Student: What surface does this minibinder cover?

Tutor: A largely hydrophobic patch of helices and loops on a STAS/SEC14 domain-containing protein from Pseudomonadota. All structures and binding effects here come from a prediction model, not from measurement.

Student: The target sequence is: MFKVTRSGDQRIDVDFTGKLDSEAMRVALDELIQAAEGIEHGKMFYRVGSFEWPTLGAVGVELKRIPQLLRLIRQFDRVAVVADQQWLRTASEVEGALIPGLTIKAFDSIHEAQAEAWLQQ

The starting binder, our first reference, is: SKEEFQREYIDLLKELKEKFKHEPDDPNLIMGIAAVQFVFIAQEQSDKPNPKLLGEAASSIYEAVASGPDGGEKALNIAIDFIKKLLQ

Co-folded model of the target and the binder:
């Protein structure tokens, strides 16, 4: 399940759990790009439930959408990630450190209020 | 076992960061992240390295680099070196 909500003029909330196949990834990327329309210096709240690696087909969809993903990434300056698996929190922050102009900070679920507060700074 | 695999994913991302530290705005960085993910996903679908799946992943990465921004070879090399390691 990948649910995208535009919860404010410059804010996207994402709830993700499970495994994405090719069709689910296509829908997810389309919804995210559409929901982010017009955002500059956006904030994203990204909640991860149960993580499973996507299918090879899904990553193929992602590779074909790289120009759109590059534009999307540049529309946001902060992403708060809420995940209970330590390796996911570490990987998310390392991924954010690769991208200039974007900061990703990760929190576990008991610190969700801190994630919200950090995101709104 | 899967914990070791997860740590290796993080280590490859750190290697990408080091490789692009002087060119942090290079769009091939995103290609590199996706290429590393592709290799991990191909490997995750079997308990042992699967040459057919890893070969398909390598072909998809080469195609994306050929269609992408100039200089994508730098990002490609990290993912391909990992494929070679898995197949040894």
């Amino acid at each position: 399940m990948f649910k995208v909500t535009r919860s404010g003029d410059q804010r996207i909330d994402v709830d993700f759990t499970g495994k994405l196949d090719s069709e689910a990834m296509r829908v997810a990327l389309d919804e995210l790009i559409q929901a982010a329309e017009g955002i500059e210096h956006g904030k994203m709240f990204y909640r991860v439930g149960s993580f499973e690696w996507p299918t090879l087909g899904a990553v193929g969809v992602e590779l074909k959408r790289i120009p759109q993903l590059l534009r999307l990434i540049r529309q946001f300056d902060r992403v708060a990630v809420v995940a209970d698996q330590q390796w996911l929190r570490t990987a998310s922050e390392v991924e954010g450190a690769l991208i200039p102009g974007l900061t990703i900070k990760a929190f576990d679920s008991i610190h969700e209020a801190q994630a919200e507060a950090w995101l709104q700074q | 076992s899967k914990e070791e695999f997860q740590r290796e994913y993080i280590d490859l991302l750190k290697e990408l960061k080091e490789k692009f530290k002087h060119e942090p705005d290079d769009p091939n960085l995103i290609m590199g992240i996706a290429a590393v993910q592709f290799v991990f996903i191909a490997q995750e679908q079997s308990d042992k390295p699967n040459p057919k799946l890893l070969g398909e992943a390598a072909s998809s990465i080469y195609e994306a680099v050929a269609s992408g921004p100039d200089g994508g070879e730098k990002a490609l090399n990290i993912a391909i070196d990992f494929i070679k390691k898995l197949l040894q």

Binder L13 touches target V94 and E95, K17 touches target L98, and I30 meets target L70, I73 and I99. What does L13V/K17W/I30Y do?

Tutor: Predicted binding is reduced, and no reliable pose emerges. The aromatics may crowd the interface, but the mutations cannot be separated.

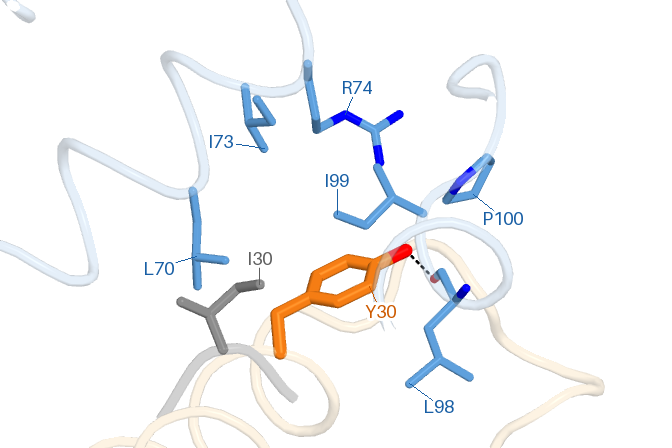
I30Y near target L70, I73 and I99, with the old side chain gray, the new one orange and target residues blue. These views use one predicted model apiece and draw its polar contacts as dashes; the discussion ignores those that don't recur across predictions.

Student: And I83Y? Binder I83 has no consistent target contact.

Tutor: It is computed to be unfavorable, with no dependable placement. Tyrosine may lack room in these surroundings.

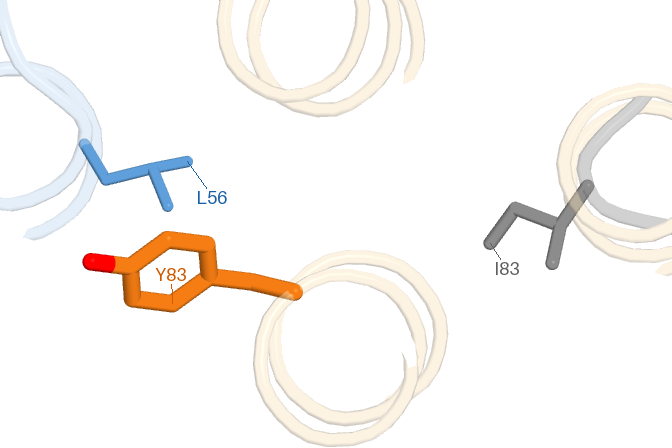
I83Y overlaid on the earlier pose, near target L56.

Student: I30V/Q37E/F38I? Besides I30, this changes Q37, which grazes target E62 and E95, and F38, which rests on target L56, V59 and L63.

Tutor: The model finds it less likely to bind and cannot place it confidently. The target's glutamates may repel the new one.

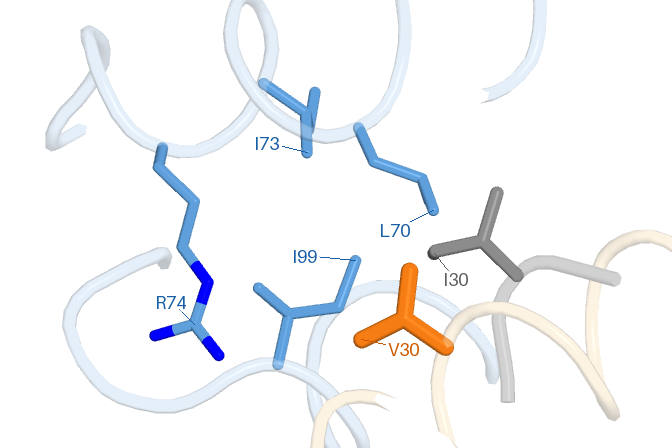
I30V near target L70, I73 and I99.

Student: L13H/D25W/I41L changes L13 again. D25 skims target R74 and P100, while I41 contacts target W53, P54, L56 and V59.

Tutor: Predicted binding is reduced and the pose uncertain. Polar histidine may suit target V94 poorly.

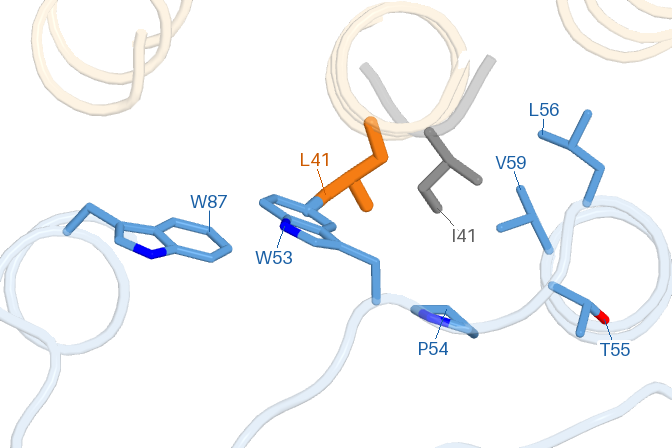
I41L near target W53, P54 and V59.

Student: What about Q45A, where the glutamine brushes target T55 and L56?

Tutor: It is computed to be unfavorable, without a clear pose. Such faint contacts do not explain why.

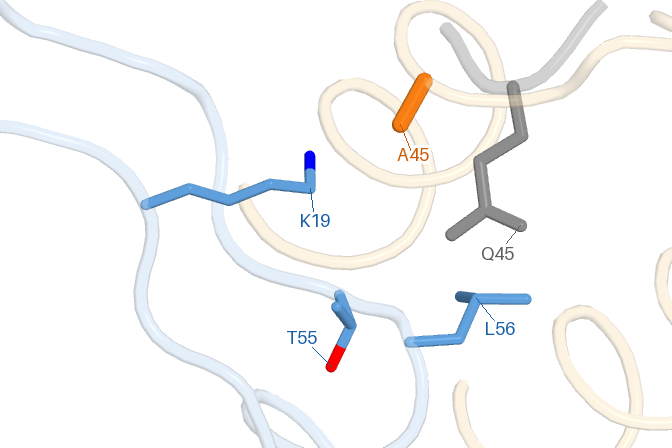
Q45A overlaid on the earlier pose, near target T55 and L56.

Student: D25R/P27Q/E44W? Alongside D25, it replaces P27, against target L70, and E44, against target W53.

Tutor: Binding is less likely, by the model, and the placement doubtful. Losing proline's contact or adding tryptophan's bulk could be responsible.

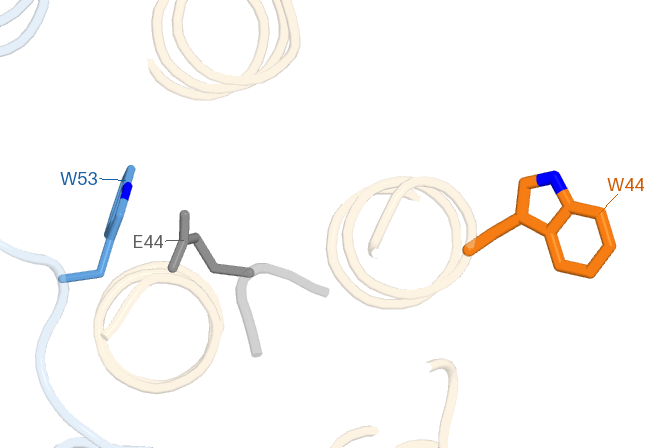
E44W overlaid on the earlier pose, beside target W53.

Student: I33V/Q37R/Q45A changes both lightly touching glutamines, plus I33, which lies against target L98.

Tutor: Predicted binding is improved, making this the reference. The pose shifts: R37 forms salt bridges with target E62 and E95, V33 keeps L98, and binder K2 and F5 reach target W87. A45 makes only glancing contacts. Charge pairing is the likeliest reason, though R37 is not tested alone.

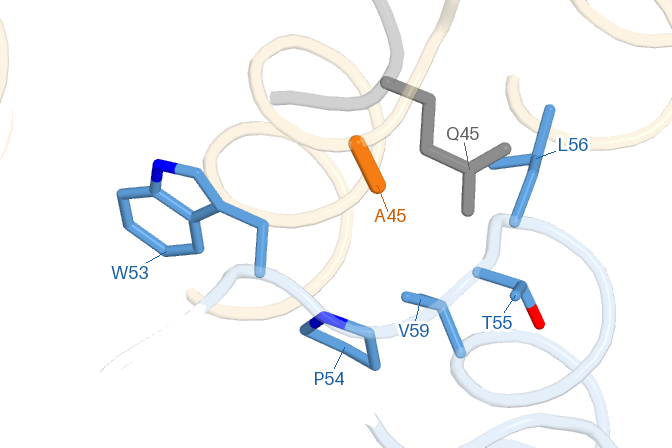
Q45A near target W53, T55 and L56, with the old binder overlaid on the new pose.

Student: I30M/M31V/A45E? I30 now contacts target L70, M31 grazes it, and A45 skims target W53 through L56, and V59.

Tutor: Predicted binding is greatly reduced, with no trustworthy pose. A charge beside that mostly nonpolar stretch may be costly.

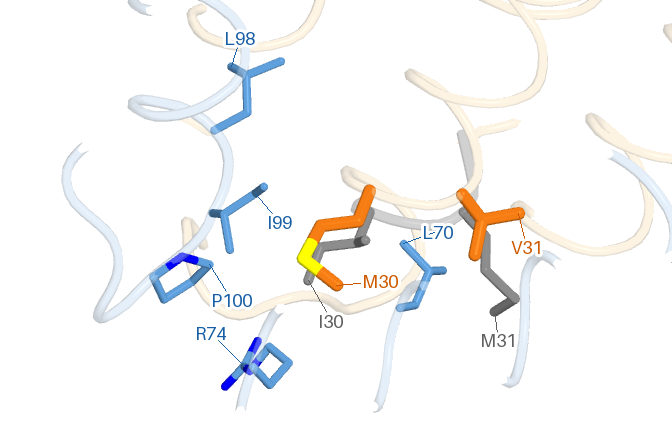
I30M/M31V near target L70 and I99.

Student: And I41Y, where isoleucine sits against target W53, P54 and V59?

Tutor: That is computed to be strongly unfavorable, and the binder finds no settled position. The site probably cannot accommodate a large ring.

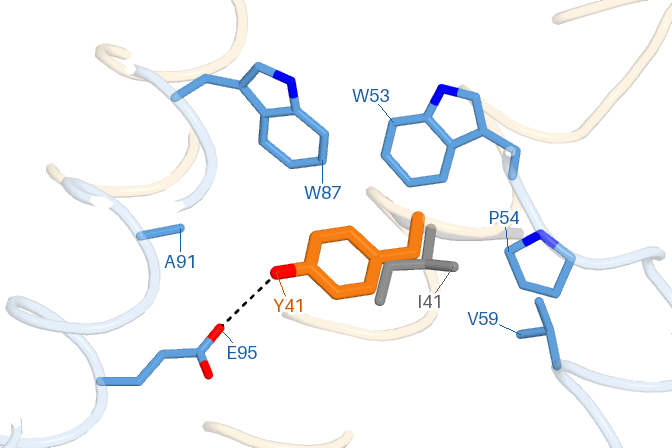
I41Y near target W53, P54 and V59.

Student: E44 leans on target W53. What does E44Q do?

Tutor: It improves predicted binding and is carried forward. Q44 keeps W53, and binder I10 regains target T90. A neutral amide may sit more comfortably against the ring than a carboxylate.

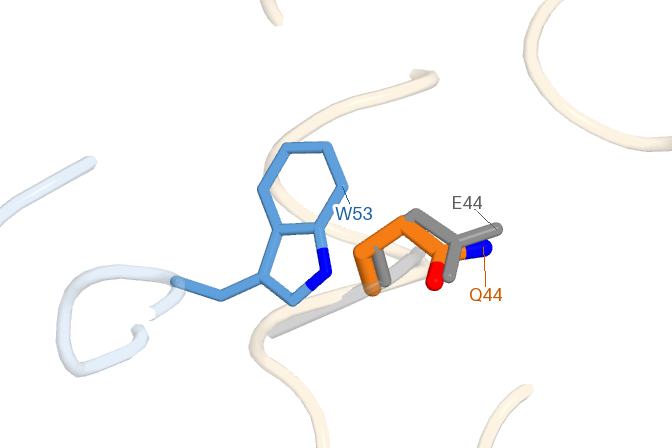
E44Q beside target W53.

Student: E23Y/F38A/I83Y? E23 has no stable contact, F38 covers target V59, E62, L63 and I66, and I83 brushes target L56, V59 and L63.

Tutor: This variant is far more likely to bind, by the model, and becomes the reference. Y83 hydrogen-bonds to target L56's backbone and lies across L56, V59, G60 and L63. A38 keeps only L63, and Y23 makes no lasting contact. Since I83Y alone is unfavorable in the starting design, shrinking F38 may make room for it, though earlier mutations could matter too.

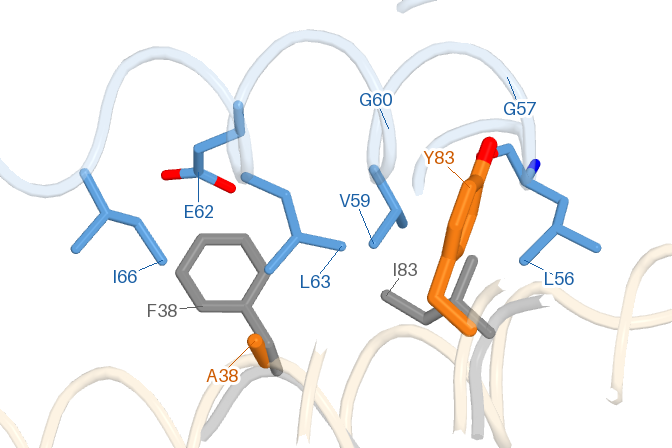
I83Y/F38A near target L56, V59, G60 and L63.

Student: What if Y83I reverts that tyrosine?

Tutor: Predicted binding is reduced. Isoleucine scarcely reaches target L56, V59 and L63 and loses the hydrogen bond, so tyrosine appears to contribute in this setting.

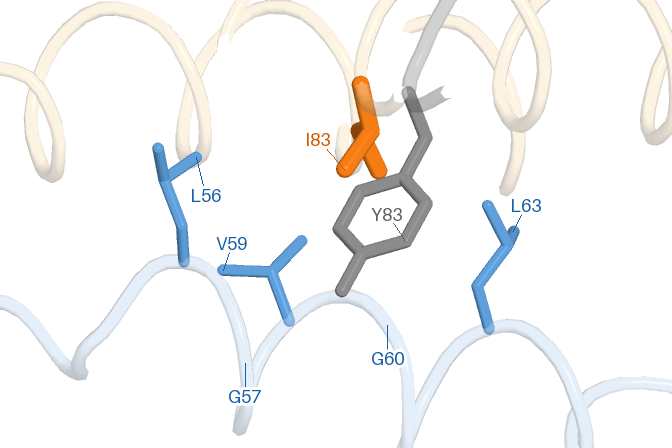
Y83I near target L56, V59 and L63.

Student: And K17R/A38F/Y83I, which also changes K17, on target L98, and A38, on target L63?

Tutor: Here predicted binding is sharply reduced. R17 keeps L98, F38 recovers its broad contacts, and I83 again touches lightly. Restoring phenylalanine's packing apparently does not compensate for the other changes.

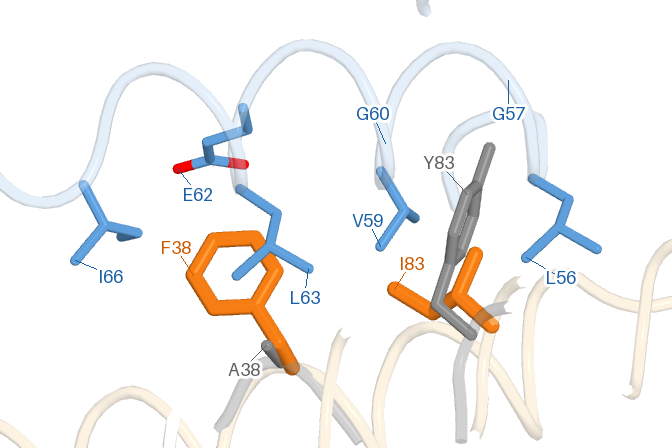
Y83I/A38F near target L56, V59, L63 and I66.

Student: I30A/M31H/R37L? I30 touches target L70 and I99, M31 grazes L70, and R37 pairs with the target's two glutamates.

Tutor: It is computed to be very unfavorable. The pose shifts, and although H31 meets L70, A30 hardly reaches it and both salt bridges vanish. Those losses probably dominate.

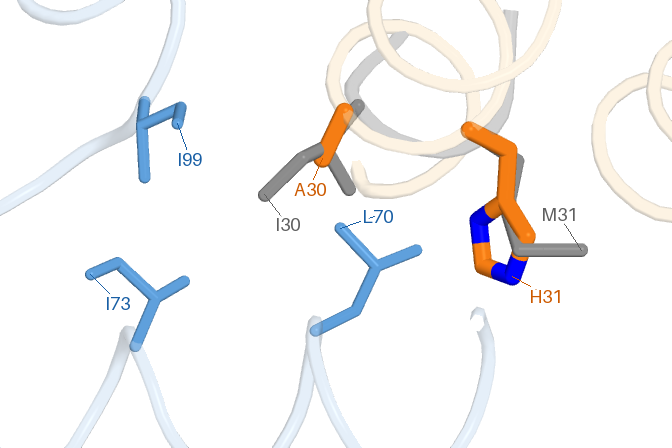
I30A/M31H near target L70, I73 and I99.

Student: K17V/A38L/A42E alters the contacts with target L98 and L63, plus A42, which just reaches target L56 and V59.

Tutor: The model finds binding much less likely and offers no reliable pose. L38 may crowd binder Y83, while E42 would put charge beside hydrophobic side chains.

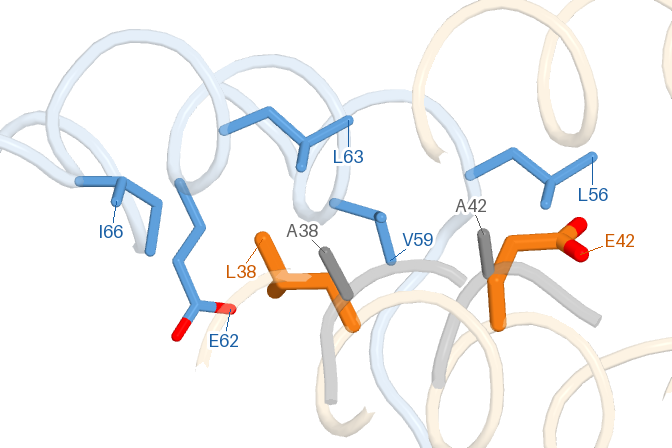
A38L/A42E near target L56, V59 and L63.

Student: How about I30V/M31Y/Y83E, changing the pair near target L70 and the tyrosine on target L56?

Tutor: Predicted binding is essentially unchanged, so the reference stays. V30 keeps its contacts, Y31 meets target P67 and L70, and E83 touches target L56, G60 and L63 without the hydrogen bond. New packing may offset that loss.

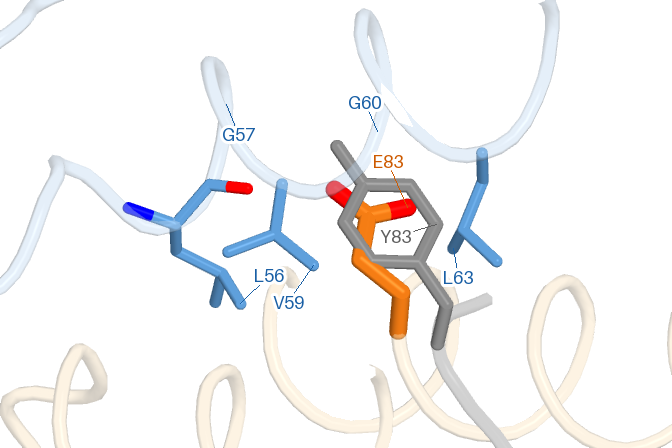
Y83E near target L56, G60 and L63.

Student: K17M/L29F/L86V? K17 and L29 both contact target L98, and L86 brushes target L56.

Tutor: A large reduction in predicted binding follows. M17 and V86 make no consistent contact, and F29 moves to target L70. Uncovering L98 is a plausible cause.

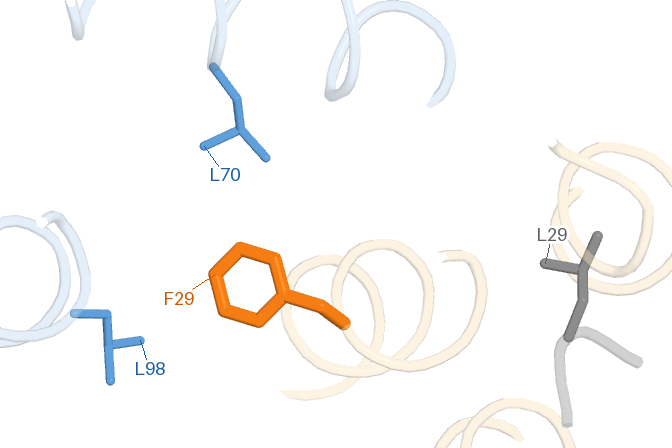
L29F near target L70 and L98, with the old binder overlaid on the new pose.

Student: Y9M/K17Q/D25Q? Y9 hydrogen-bonds to target E95, K17 touches target L98, and D25 rests on target P100.

Tutor: This is computed to be strongly unfavorable. Q25 keeps P100, Q17 moves to target V94, and M9 loses steady contact. The missing hydrogen bond may matter, though it is not isolated.

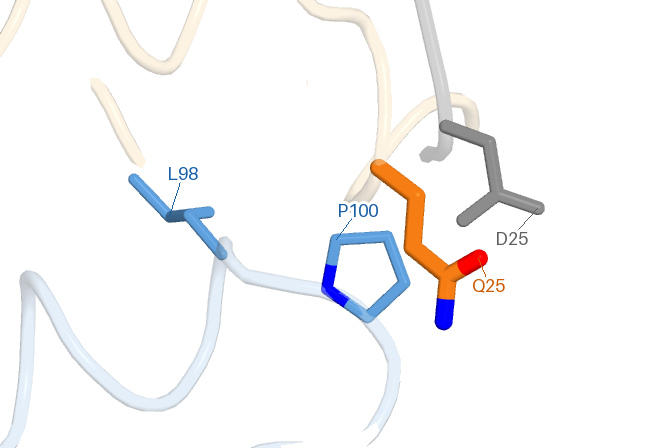
D25Q near target L98 and P100.

Student: Which design is best overall?

Tutor: The one carrying E23Y/I33V/Q37R/F38A/E44Q/Q45A/I83Y, with a confidently modelled interface and predicted binding greatly improved over the start: SKEEFQREYIDLLKELKEKFKHYPDDPNLIMGVAAVRAVFIAQQASDKPNPKLLGEAASSIYEAVASGPDGGEKALNIAIDFYKKLLQ

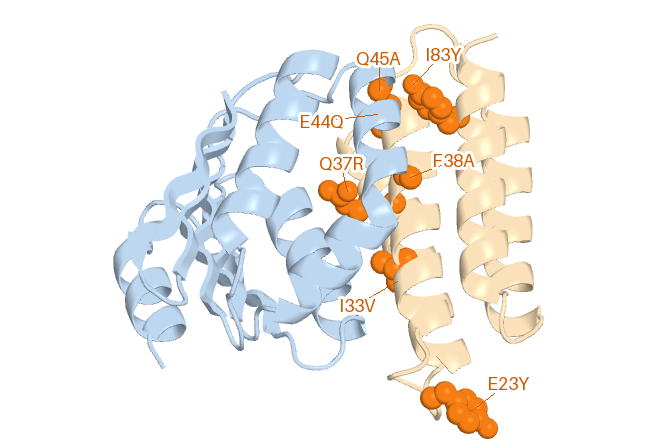
The final complex, with the target pale blue, the binder pale orange and mutated side chains as orange spheres.

Student: So what does this target want from a binder?

Tutor: The predictions favor fitted hydrophobic packing with a few polar anchors. These are arginine at binder position 37, pairing with target E62 and E95, and tyrosine at 9, hydrogen-bonding to E95. Tyrosine at 83 suits target L56 through L63 when position 38 is small, although glutamate is tolerated alongside I30V/M31Y.

They also favor isoleucine at 41 and neutral glutamine at 44 against target W53, an aliphatic side chain at 30 against target L70 and I99, and binder K17, L29 and V33 around target L98. They argue against tyrosine at 41 and, less certainly because those mutations come in groups, against acidic residues at 37, 42 or 45.